Mutating a minibinder against a von Hippel-Lindau beta domain protein

The target was the von Hippel-Lindau disease tumour suppressor beta domain-containing protein from Pseudomonadaceae.

Target sequence: MKRAWCLALLMLASHPLLAATLHEAETKNLAYSISGEQTTVITFINHSRATRKLYWLNYEGQRVLYKELRAGQRQRFDTYLTHPWLVTDADDNALTIYYPDSEARVVELR

Starting binder sequence: GPPAEEEEKPDEGMTPEEKEDRRKFRKLLQIFTRALAKQELSDENIRISISLIHQYRNGKISFKEFESKFKKALQ

All structures and outcomes here were predicted by a model, not measured, and real binding may differ.

1. Predicted binding after E5G+R26K was on par with that of the starting design, and neither mutation was kept. In the binder's N-terminal loop, E5 had rested against target Y59, and glycine made a backbone hydrogen bond there instead. On helix 1, K26 still touched target E37, but the salt bridges to it from binder positions 22 and 26 were gone. New loop contacts, including binder A4 against target Y80, may have compensated.

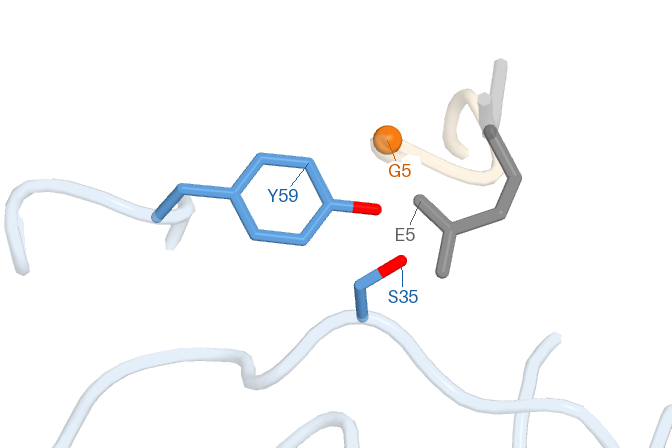
E5G near target S35 and Y59, with the old binder laid onto the new pose, the old side chain gray, the new residue orange and target residues blue. In every panel, a dashed line is a polar contact in that particular model; the text follows the consensus of the predictions, so the two can differ.

2. The prediction for E6R+F32W was a gain in binding, and this became the best design so far. Binder F32, on helix 1, had only grazed target I34, whereas the larger tryptophan lay against both I34 and T82. Binder R6 gave up the glutamate's hydrogen bond to target S35, while the nearby loop gained contacts with target Y59 and Y80. Extra surface buried by the indole was a plausible cause, though this step did not separate the mutations.

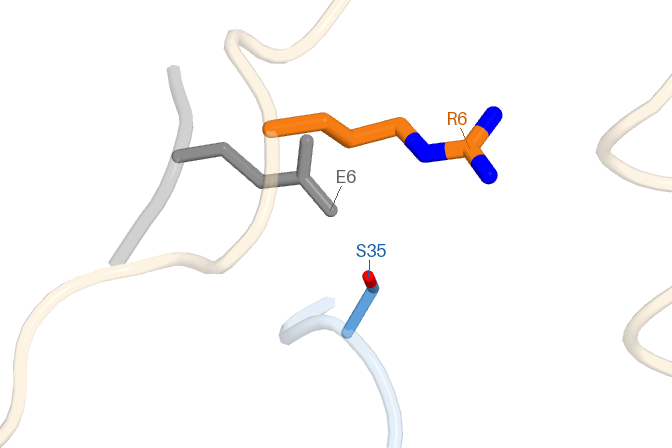
E6R beside target S35.

3. Compared with the best design so far, R22L+R47A ranked far lower for predicted binding and was dropped. Binder R22 had formed a salt bridge with target E37, and R47, on helix 2, had hydrogen-bonded to the backbone of target K28 while leaning on L30. Neither new side chain could supply those polar interactions, but the variant could not be placed reliably, so its contacts were unknown.

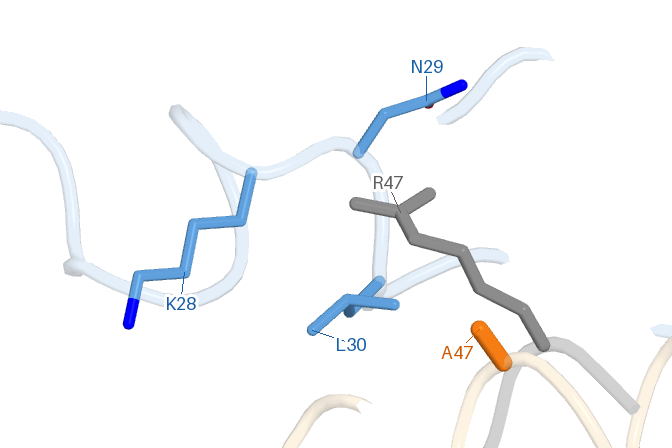
R47A with target K28, N29 and L30.

4. As a pair, R22Y+D43A appeared to disfavor binding strongly in the model and was discarded. Binder Y22 offered target E37 a hydrogen bond in place of a salt bridge. On helix 2, D43 had paired with target K28 and touched L30, but alanine only brushed L30. Removing charge pairs from both helices probably explained the size of the loss.

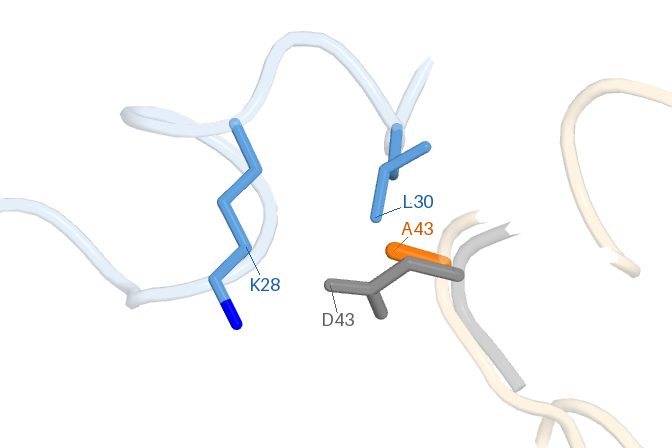
D43A with target K28 and L30.

5. Once R22N+W32T was made, the predicted interaction was severely undermined, and the pair was rejected. No dependable pose emerged. Asparagine lacked the charge that binder R22 had presented to target E37, and threonine was presumably too small to span target I34 and T82 as tryptophan had.

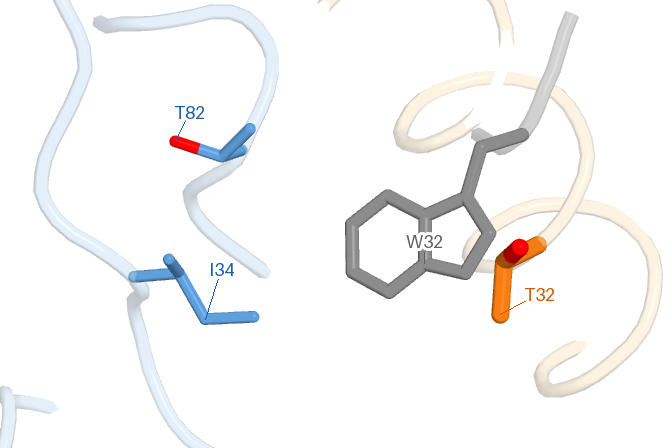
W32T with target I34 and T82.

6. Computed binding after W32F+I50L was worse than that of the best design so far, which stayed in place. Binder L50 lay against target Y32 and I34 just as isoleucine had, while F32 kept no lasting hold on the target. That pointed to the missing tryptophan contacts with target I34 and T82, in line with step 2, although a cost from leucine's different shape remained possible.

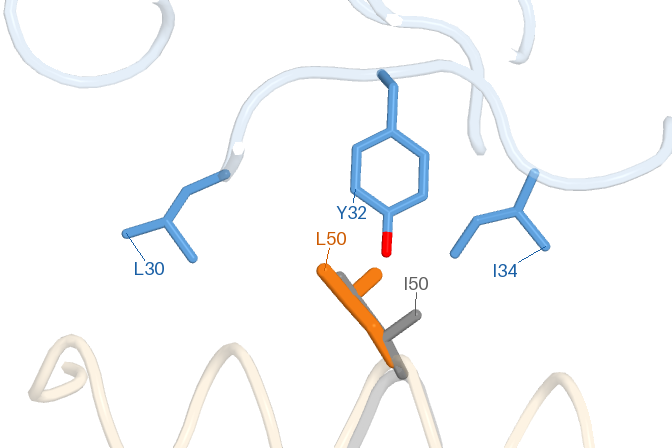
I50L with target L30, Y32 and I34.

7. The computed verdict on R6E+K64E was no change in binding, and the pair was not adopted. Binder R6 had scarcely reached target S35, and E6 found no steady partner. Position 64, on helix 3, had none with either charge. The binder's loop traded some contacts for hydrogen bonds to target G36, Y66 and Y80. The arginine thus seemed dispensable, further suggesting that W32 had driven the gain in step 2.

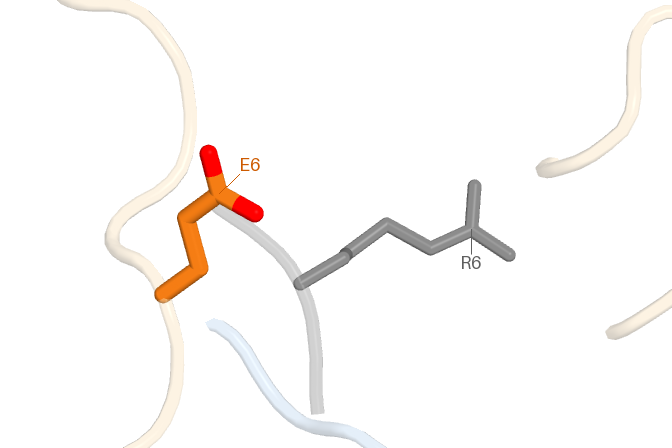
R6E, with the old binder laid onto the new pose and no target residue near enough to draw.

8. Against the best design so far, Q30R+R34Q ranked much lower for modelled binding and was set aside. On helix 1, Q30 had hydrogen-bonded to target Q38 and contacted L81 and S102, of which arginine retained only S102. Binder R34 had made a salt bridge with target D101 and a hydrogen bond to S102, and neutral glutamine lost both. The helix kept its net charge, so the exact placement of these groups seemed to matter.

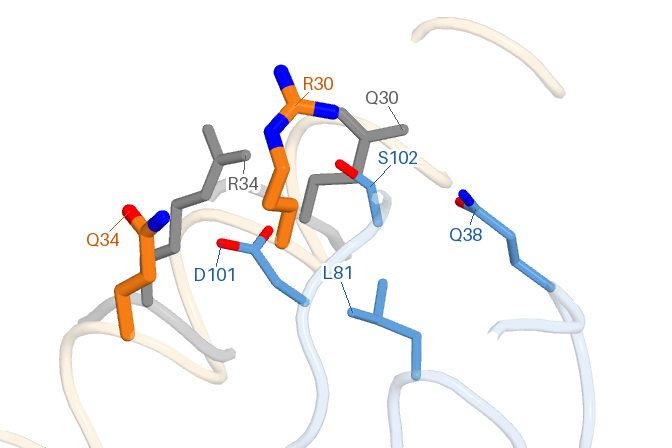
Q30R+R34Q with target Q38, L81, D101 and S102.

9. Taken together, L29K+R57D was predicted to disfavor binding heavily and was not kept. Binder L29 had rested on target E37, and R57 had formed a salt bridge with it. Lysine merely skimmed target I34, and aspartate, which E37 would tend to repel, made no stable contact. The binder shifted, and its R22 also lost the salt bridge to E37. A new one between binder R6 and target E60 evidently did not make up for this.

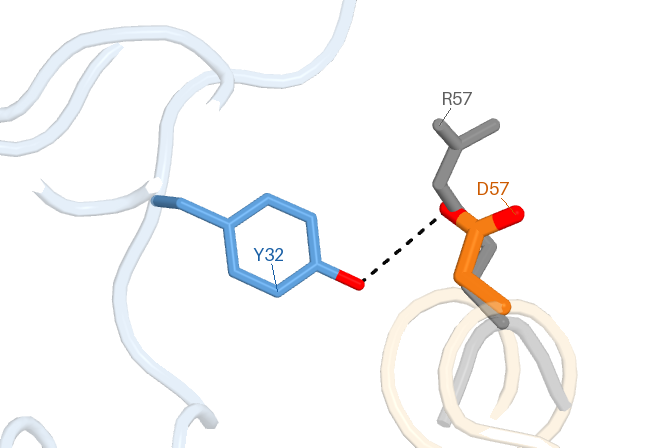
R57D with target Y32, the old binder laid onto the new pose.

10. With R26K+R34K, the modelled interaction was greatly weakened, so both arginines stayed. Binder R26 had held target E37 and Q38 through a salt bridge, hydrogen bonds and packing, and R34 had engaged target D101 and S102. Each lysine hardly reached its acidic partner, suggesting that charge could not replace the reach and hydrogen bonding of a guanidinium group. R26K had been tolerated in the different setting of step 1, so position 34 may have mattered more.

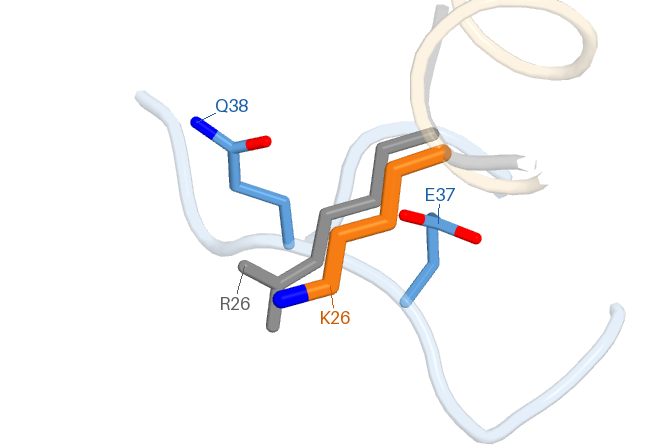
R26K with target E37 and Q38.

11. Expected binding after E8T+R47Y was far worse than that of the best design so far, and the variant was dropped. Binder Y47 preserved the arginine's contacts with target K28 and L30. In the loop, T8 lost contact with target E37 but also removed a close approach of like charges. Elsewhere, binder R26 lost its hydrogen bond to the E37 backbone and W32 came off target T82. These modest changes did not readily explain so large a loss.

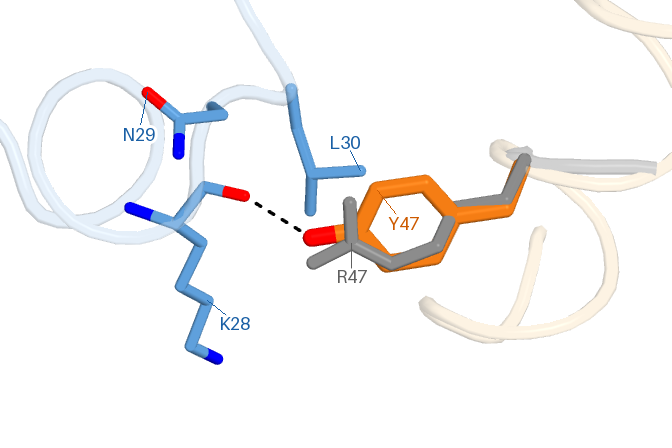
R47Y with target K28, N29 and L30.

12. The predicted result of F25Y+L36W was no change in binding, and neither mutation went forward. Binder Y25 sat against target E37 as phenylalanine had. Further along helix 1, L36 had touched only target Y99, while tryptophan also reached A25, A31 and I97 and hydrogen-bonded to the L30 backbone. However, binder W32 exchanged target T82 for Y99, and binder Q30 left target L81, so rearranging the neighbours may have cancelled the benefit.

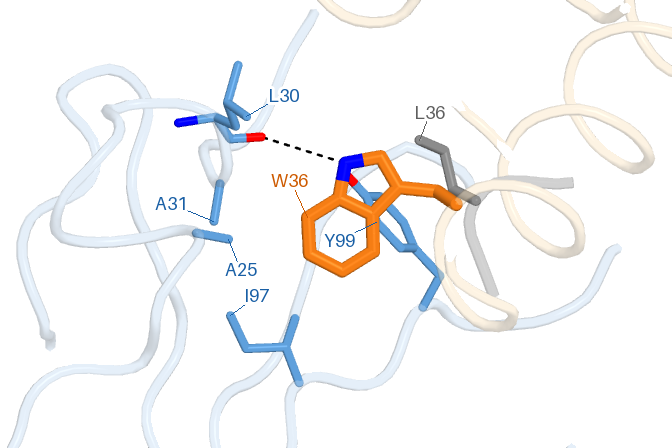
L36W with target A25, L30, A31, I97 and Y99.

13. Set beside the best design so far, P2L+R57L ranked lower for computed binding and was discarded. Binder P2 had nestled among target W56, Y66, T79 and W85, a largely aromatic setting that suits a proline ring. Leucine lay along target D78, T79 and Y80 instead, and the loop rearranged. Binder L57 also lacked the arginine's salt bridge to target E37, so either mutation could have been responsible.

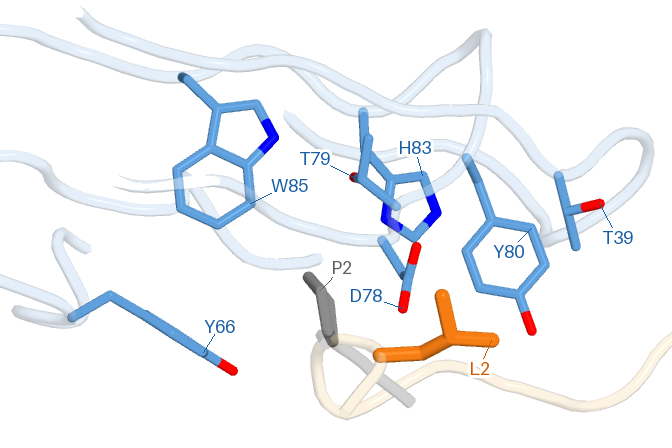
P2L with target residues including Y66, D78, T79, Y80 and W85.

14. In the model, G1A+R22A appeared to disfavor binding and was not retained. The binder's first residue only brushed target Y66 and D78 before and after, making position 22 the likelier cause. Alanine there lost the salt bridge to target E37, and binder F25 and R26 also loosened their hold on that residue.

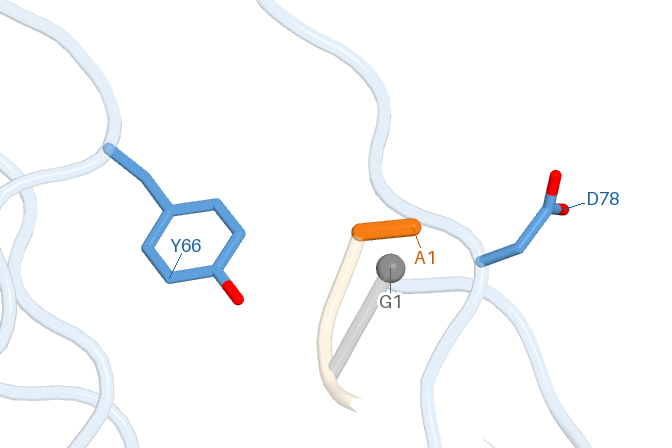
G1A with target Y66 and D78.

15. Once R6E+T33V was made, the predicted interaction was strengthened, giving a new best design so far. On helix 1, T33 had sat against target L81 and T82, and valine kept both while adding Y99. Exchanging a hydroxyl for a methyl plausibly suited this largely nonpolar patch. Binder position 6 stayed marginal, and the loop shed contacts with target Y59 and Y80. Since R6E had been part of a neutral pair in step 7, valine was the more likely source of the gain.

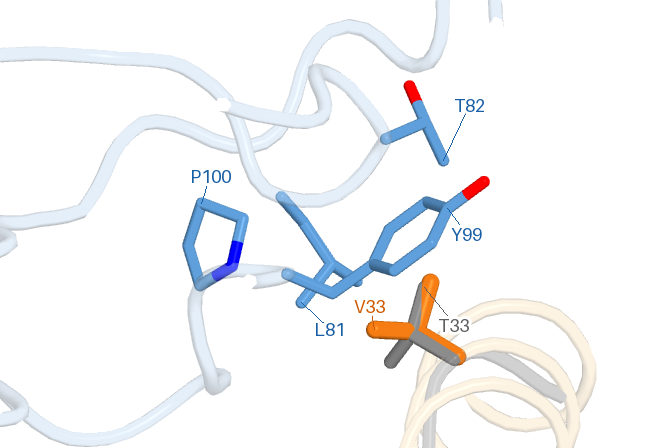
T33V with target L81, T82, Y99 and P100.

16. Modelled binding after E8H+Q30Y fell below that of the best design so far, and the pair was rejected. Binder H8 touched target E37 as glutamate had. Binder Y30 maintained contact with target L81 and S102 but lost the hydrogen bond to Q38. Arginine had lost the same bond in step 8, hinting that the glutamine amide was useful here.

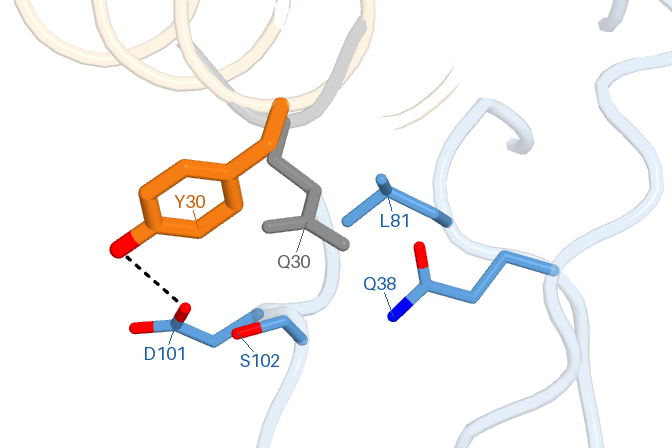
Q30Y with target Q38, L81, D101 and S102.

17. The prediction for P3M+A37S was a gain in binding, and both mutations were kept. Binder P3 had leaned on target W56, whereas methionine lay against target Y80 and made a backbone hydrogen bond to it. Replacing proline frees a backbone amide and relaxes the chain, which may have helped the loop settle there. On helix 1, A37 had lacked a steady partner, and serine only just reached target Y99 and R105. The contacts pointed toward methionine, but neither mutation was tested alone.

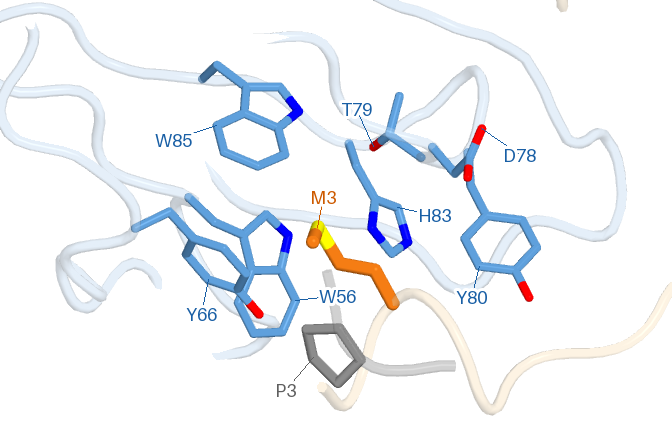
P3M with target residues including W56, Y66 and Y80.

The best design overall came from step 17. It carried P3M+F32W+T33V+A37S, with position 6 back at glutamate. Its predicted binding was far better than at the start, and its interface was modelled with confidence.

Final binder sequence: GPMAEEEEKPDEGMTPEEKEDRRKFRKLLQIWVRALSKQELSDENIRISISLIHQYRNGKISFKEFESKFKKALQ

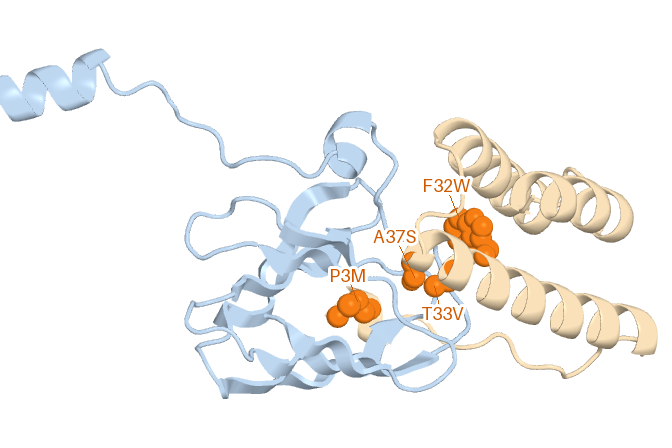
The final complex, with the target pale blue, the binder pale orange and side chains that differ from the start as orange spheres.

Because mutations came in pairs, the preferences at single positions remained inferences. The predictions favored a nonpolar centre on helix 1: tryptophan at 32 against target I34, valine at 33 against target L81, T82 and Y99, and leucine at 36, where extra bulk brought no evident benefit. On helix 2, binder I46, I50 and I53 covered target L30, Y32 and I34. The N-terminal loop was more adaptable, and did best with P2 on target W56 and M3 on target Y80.

Around that centre, the predictions favored specific polar partners: binder R22 for target E37, R26 for E37 or Q38, Q30 for Q38, R34 for D101 and S102, D43 for K28, and R57 for the S35 to E37 loop. Both variants lacking binder R47, which lay on target L30, also fared badly. The changes to avoid were shrinking W32, removing or reversing those charges, and assuming that lysine could stand in for arginine.